# Fitting a nanobody to a RelE/ParE toxin

The target is a RelE/ParE family toxin from a type II toxin-antitoxin system. Its site centres on a helix bearing acidic D34, D37 and D38, basic R35, R39 and R45, and nonpolar A41 and L42. Nearby loops add M46, M49, S64 and R65.

That description uses the numbering of this target sequence: MTSVRWTHSARRDYRNVLEWLNDRNPTAATRTADRIDDRLALLARMPQMGRSGRVEGTRELVISRTRYLVVYRFEETTDQILIVRLLHGAQRWPPG

The starting binder is a nanobody: EVQLVESGGGLVQAGGSLRLFCAASGFIISNLYMAWLRQAPGKRREWVALISSDDSTYYADSVKDRFTISRDNAKNTVSLQMNSLKPEDTAIYFCARITRTKNDLWGQGTQVTVSS

Folding the sequences together gives this model.
């Protein structure tokens, strides 16, 4: 199974998404968290399911039925996934 | 007794269409992760399309917008509509039940040959 790691920024992104949703609708926060976690578990089984990313060397996985996008790298030689960012559809990517 | 059986493969001209079917027996496919993969001669098996437990779909870049995966819970089947076929799509196509625990179930495959 492909190993999955998170950057500090990605961990912060995930926490921020859950906090934002919990402030508005705790039930939606739970469903969104479950959906994100489910897609990431699937990504570990199929690392290339995301599209080629806008930043070279990255791939992007749209979390269907949400406004969220996972930006990640897949290192084929080490069989590792690095989650770089979790973005809301309103956020600019890449920055600047 | 638990098995997946693919059908619908064949020879088709480039630009043509085929629809593959995958029939499941011994288990119910609703709410399961089901996928189509393919293996061309001399190449590794690669993923093609996935339908997730909530019916969200995902596609490999090489087939996006040409192929459509779908599930028919009443018939307990998964299908793959393949349009605008290219010679590069020539492969044995496999239906699979994908789990988080590596207990995947695979069919025997169906040959798709796209002539130029």

Structures and binding effects alike are computed predictions, not measurements. Each mutant is built on the template, the best design so far, and compared with it. From here on, residues belong to the binder unless identified as the target's.

## The binding loops along the helix

Y33 rests against target L42, D54 forms salt bridges with target R35 and R39, and T57 has no steady partner. Does Y33F+D54T+T57L bind more tightly or more loosely?

More loosely, the prediction says, and no reliable pose emerges. Removing an acid beside two arginines is a plausible cause, but the replacements cannot be separated.

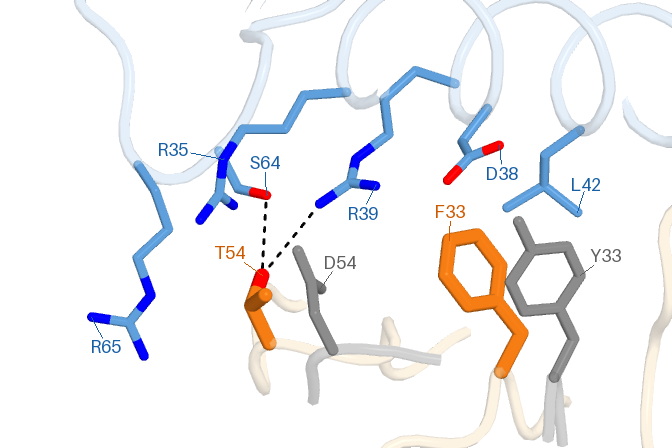
D54T and Y33F are shown with old side chains gray, new ones orange, and target residues, including R35, R39 and L42, blue. Only one of the repeated predictions is pictured each time, with dashes for its possible hydrogen bonds; only those that persist from model to model count as bonds in the text.

With Y33 still on target L42 and D54 paired with those arginines, should we expect Y33H+D54E to improve the binder?

Yes, a large improvement is expected, and this becomes the template. H33 keeps the leucine contact while packing against and hydrogen-bonding to target D38. E54 pairs with target R39 and bonds to target S64. Histidine's compact polar ring may suit this boundary between acidic and nonpolar surface.

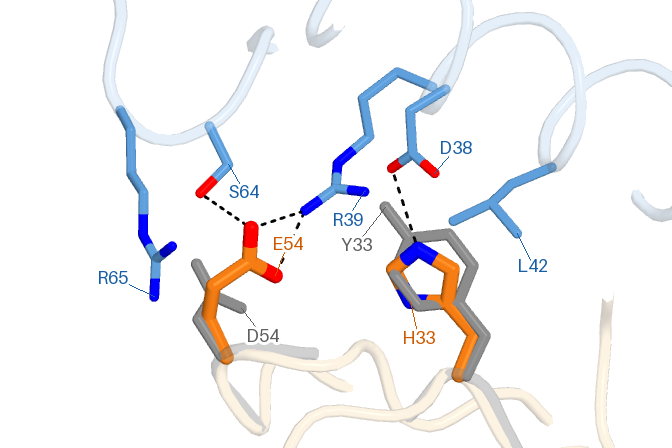
D54E and Y33H appear near target D38, R39 and S64, with the old binder laid onto the new pose.

L50 leans on target L42, and R100, in CDR3, on target D38. Judge L50P+R100G: does binding drop?

Yes, predicted binding drops steeply, leaving no dependable pose. Proline may distort the start of CDR2, while glycine removes a contacting side chain.

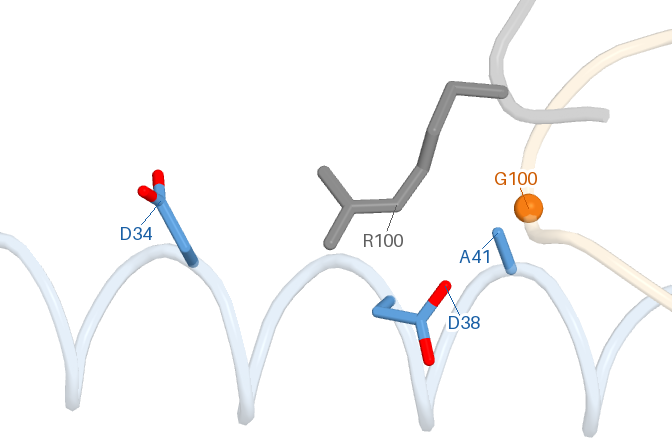
R100G is shown with target D34, D38 and A41.

Y58, in CDR2, lies against target M49, and D104, in CDR3, pairs with target R45. Does Y58I+D104S make the association less stable?

Yes, it is modelled as far less stable. The binder cannot be placed confidently, so the missing ring and missing charge are both suspects.

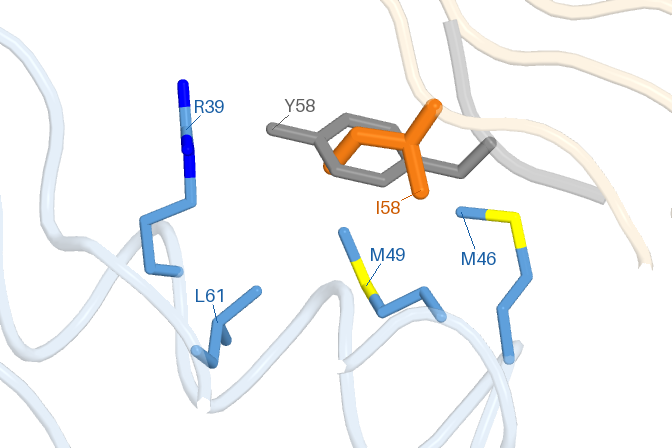
Y58I is shown among target M46, M49 and L61.

E54 engages target R39 and S64, while T99 makes a backbone hydrogen bond to target R45. What would you expect E54D+T99I to do to binding?

Strengthen it, by prediction, and both replacements carry forward. D54 keeps both partners, I99 has no steady contact, and R100 gains packing against target A41. These contacts do not clearly explain the gain.

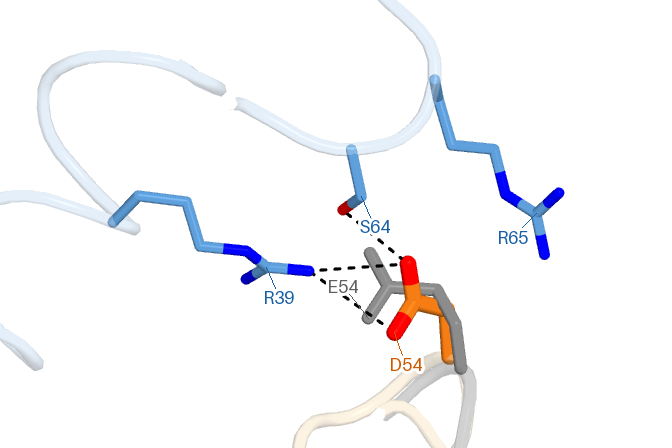
E54D appears beside target R39, S64 and R65.

## Around target L42 and R45

H33 contacts target D38 and L42, S56 grazes target S64, and I98 sits against target L42 and R45. Is H33N+S56K+I98V a tighter or looser binder than the template?

Much looser, as computed. N33 loses target D38, V98 only brushes its partners, and K56 remains peripheral. The salt bridges from R100 to target D34 and D104 to target R45 also vanish. The smaller side chains probably underfill the centre.

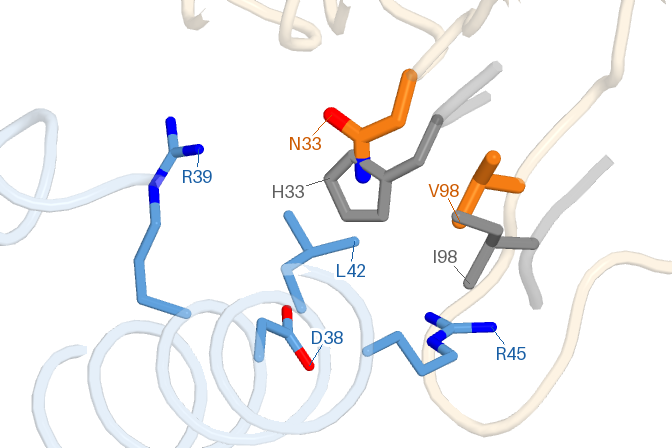
H33N and I98V are drawn with target D38, L42 and R45.

Y58 still covers target M49, and D104 pairs with target R45. If we introduce Y58I+D104Q, should the binder improve?

No, expect a large decline, with no trustworthy pose. Glutamine, like serine, lacks aspartate's charge, but the shared Y58I could equally explain both results.

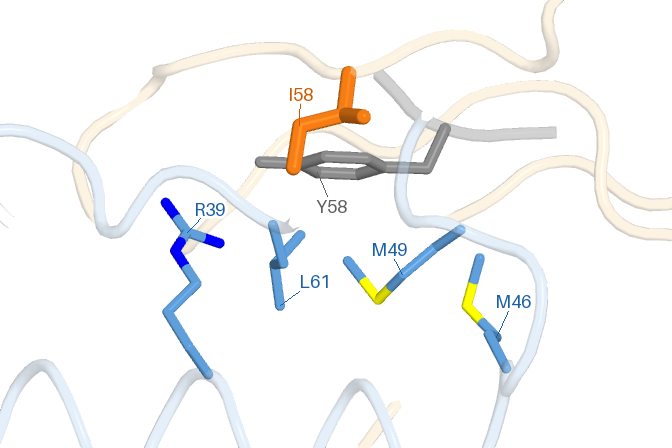
Y58I appears near target R39, M46 and M49.

H33 and I98 both press on target L42. Does binding drop with H33N+I98Q?

Yes, it is predicted to fall sharply, and the pose is uncertain. Two polar amides may be poor cover for a leucine.

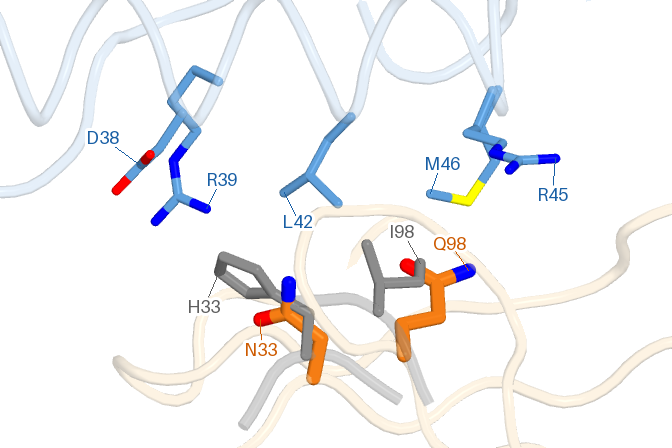
H33N and I98Q are shown around target D38, L42 and R45.

The same pair also reaches target D38 and R45, respectively. Does H33N+I98V, leaving S56 alone, destabilize the association?

Yes, greatly, in the model. N33 meets target L42 but misses target D38, and V98 makes only glancing contact. S56K is therefore unnecessary for the decline, though the other two remain entangled.

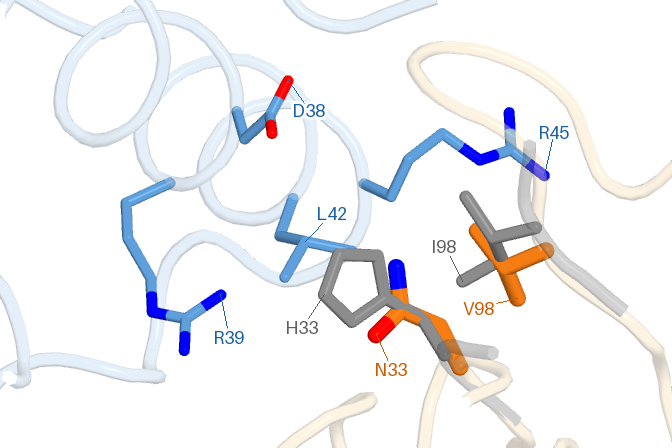
H33N and I98V appear with target D38, R39, L42 and R45.

## Target R39 and its neighbours

S52 skims target R39 and L42, S56 grazes target S64, and T101 has no steady contact. What, if anything, should S52D+S56D+T101S do to binding?

It is predicted to strengthen it, making this the template. D52 packs against target R39 and forms a salt bridge, and S53 gains a hydrogen bond to that arginine. D56 and S101 contact little or nothing, so D52 is the likeliest contributor, though it is not tested alone.

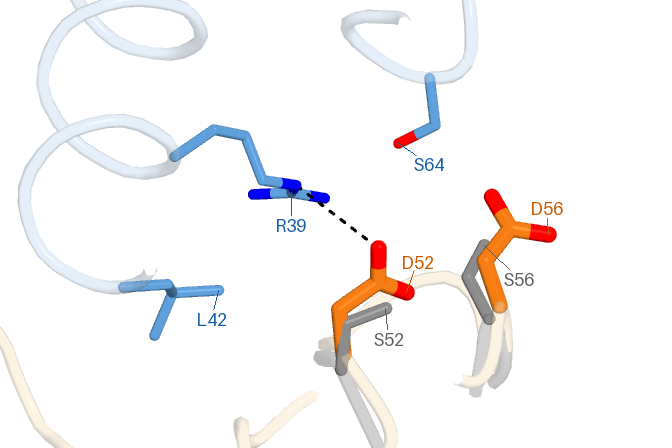
S52D and S56D are drawn beside target R39, L42 and S64.

H33 hydrogen-bonds to target D38, and D52 pairs with target R39. Would H33Y+D52T hold the target more tightly or more loosely?

Far more loosely, by prediction. Y33 bonds to target R39 instead, T52 scarcely reaches that arginine, and S53 loses its bond. Tyrosine's new contact apparently cannot offset these losses.

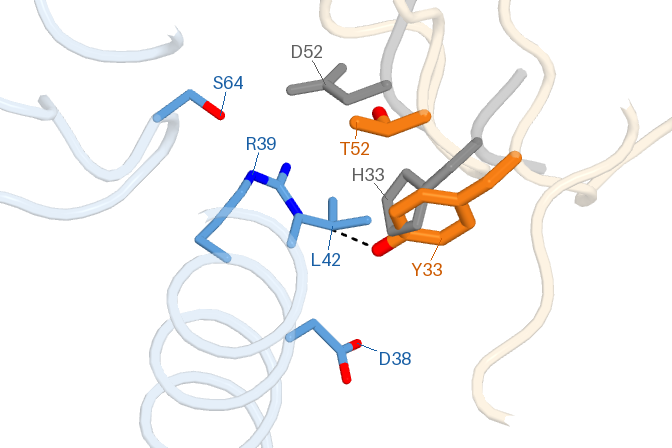
H33Y and D52T appear near target D38, R39 and L42.

While D52 holds target R39, R100 lies along target D37, D38 and A41 and bonds to the backbone of target D34. Should we expect improvement from D52Q+R100N?

No, expect a steep decline. Q52 touches target R39 and L42 without a salt bridge, and N100 makes only a backbone hydrogen bond to target R45. Lost charge and lost reach may both matter.

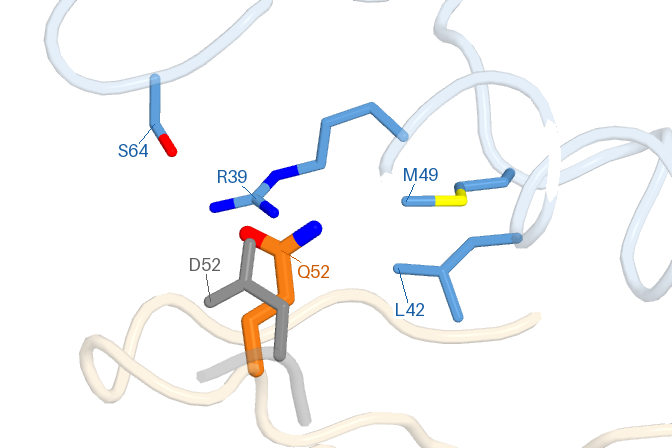
D52Q is shown with target R39, L42 and M49.

H33 both bonds to and packs against target D38, whereas I99 and N103 have no steady partners. Judge H33N+I99T+N103G: does binding fall?

Yes, computed binding falls. N33 keeps the hydrogen bond but not that packing, and T99 regains its backbone bond to target R45. Retaining I98 may explain why this decline is milder than with earlier H33N mutants, although the template differs too.

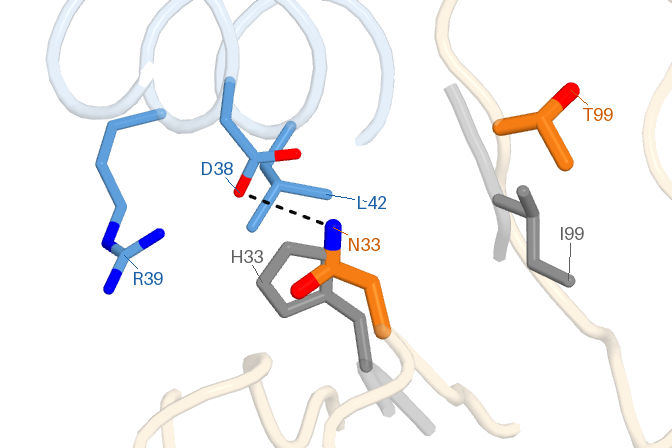
H33N and I99T are drawn with target D38, R39 and L42.

D52 and S53 share target R39, and D104 pairs with target R45. Does D52Y+S53H+D104T make the complex less stable?

Yes, far less stable, as modelled. Y52 spreads over target D38, R39, L42 and M49, but H53 merely brushes target D38 and T104 has no steady partner. Broader packing seems a poor exchange for the charge pairs.

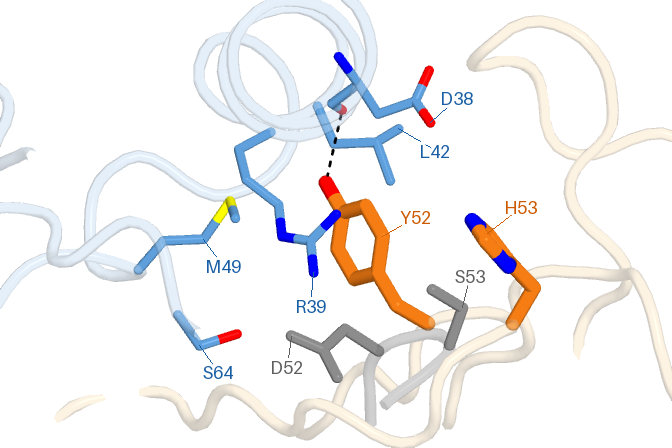
D52Y and S53H appear among target D38, R39, L42 and M49.

H33 and D52 engage adjacent target residues, D38 and R39. What would you expect of H33R+D52E?

Much weaker binding is predicted. Both new side chains form salt bridges, but R33 also approaches the like charge of target R39, and D54 loses its bridges to target R35 and R39. Repulsion and extra length may upset the surrounding network.

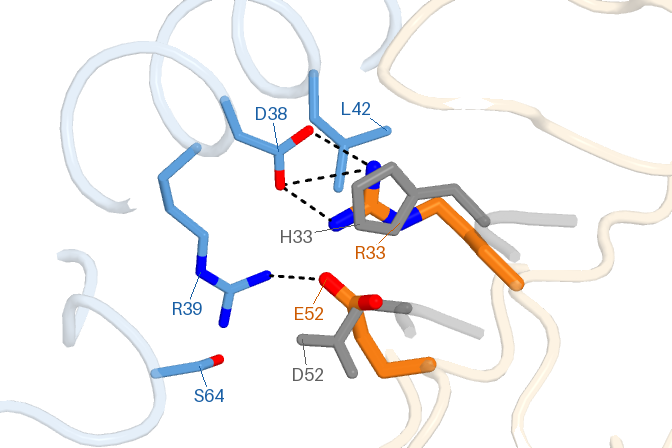
H33R and D52E are shown beside target D38, R39 and L42.

## CDR2 and the target's loops

L50 meets target L42, Y58 meets target M49, and D104 pairs with target R45. Does L50E+Y58F+D104S tighten or loosen binding?

It loosens predicted binding greatly, and no reliable pose results. Placing an acid against leucine while removing one beside arginine could explain this, and the effect of Y58F is unresolved.

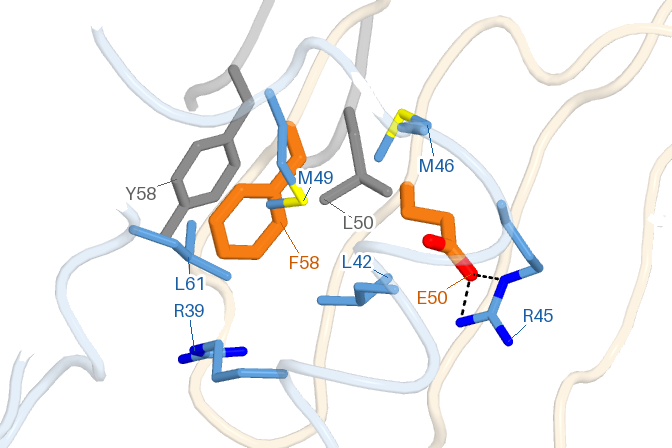
Y58F and L50E are drawn near target L42, M46 and M49.

S53 bonds to target R39, while D54 forms salt bridges with target R35, R39 and R65. If we introduce S53W+D54W, should the binder improve?

No, expect a decline. W53 hardly touches target D38, and W54 lies against target R35, S64 and R65 without charge pairing. A new salt bridge from D56 to target R65 may cushion the loss.

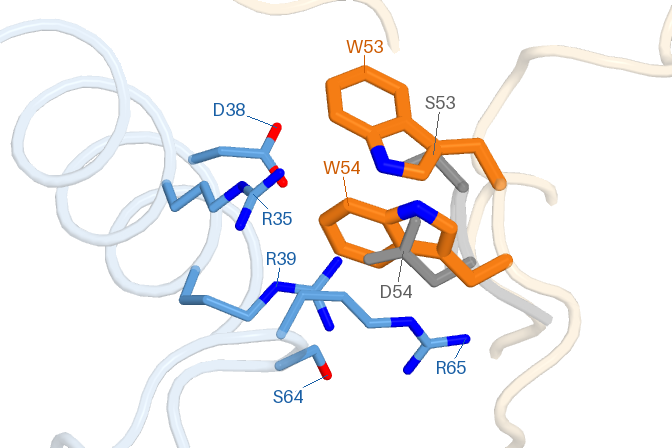
D54W and S53W appear with target R35, D38, R39 and R65.

## The whole interface

The best design carries Y33H+S52D+S56D+T99I+T101S, with position 54 back at aspartate. It has a confidently modelled interface and is predicted to bind far better than the start.

Its sequence is: EVQLVESGGGLVQAGGSLRLFCAASGFIISNLHMAWLRQAPGKRREWVALIDSDDDTYYADSVKDRFTISRDNAKNTVSLQMNSLKPEDTAIYFCARIIRSKNDLWGQGTQVTVSS

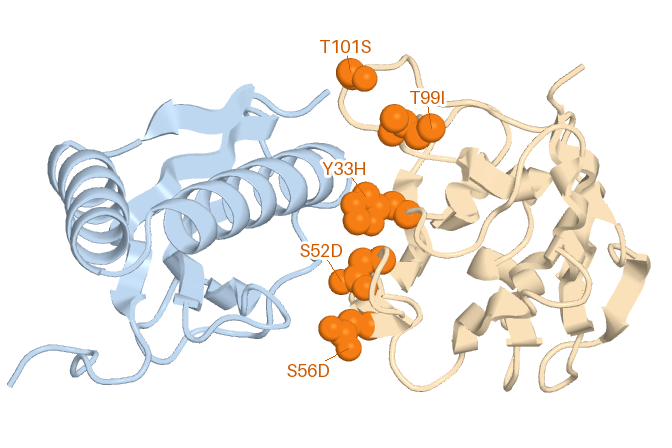
The final complex shows the target in pale blue and the binder in pale orange, with side chains that differ from the start as orange spheres.

The predictions favor short acids facing the target's arginines: D52 at target R39, supported by a small polar S53, D54 among target R35, R39 and R65, and D104 at target R45. Centrally, they favor H33 spanning target D38 and L42, with nonpolar L50 and I98 covering that leucine. Aromatic Y58 meets target M49, and the long R100 follows the acidic stretch of the helix. Framework R44, W47 and D61 also make contacts but are never varied.

Because every mutant combines replacements, these preferences are inferences. They argue against trading the acids for neutral or bulky side chains, shrinking or charging the residues over target L42, and bringing a positive charge close to target R39.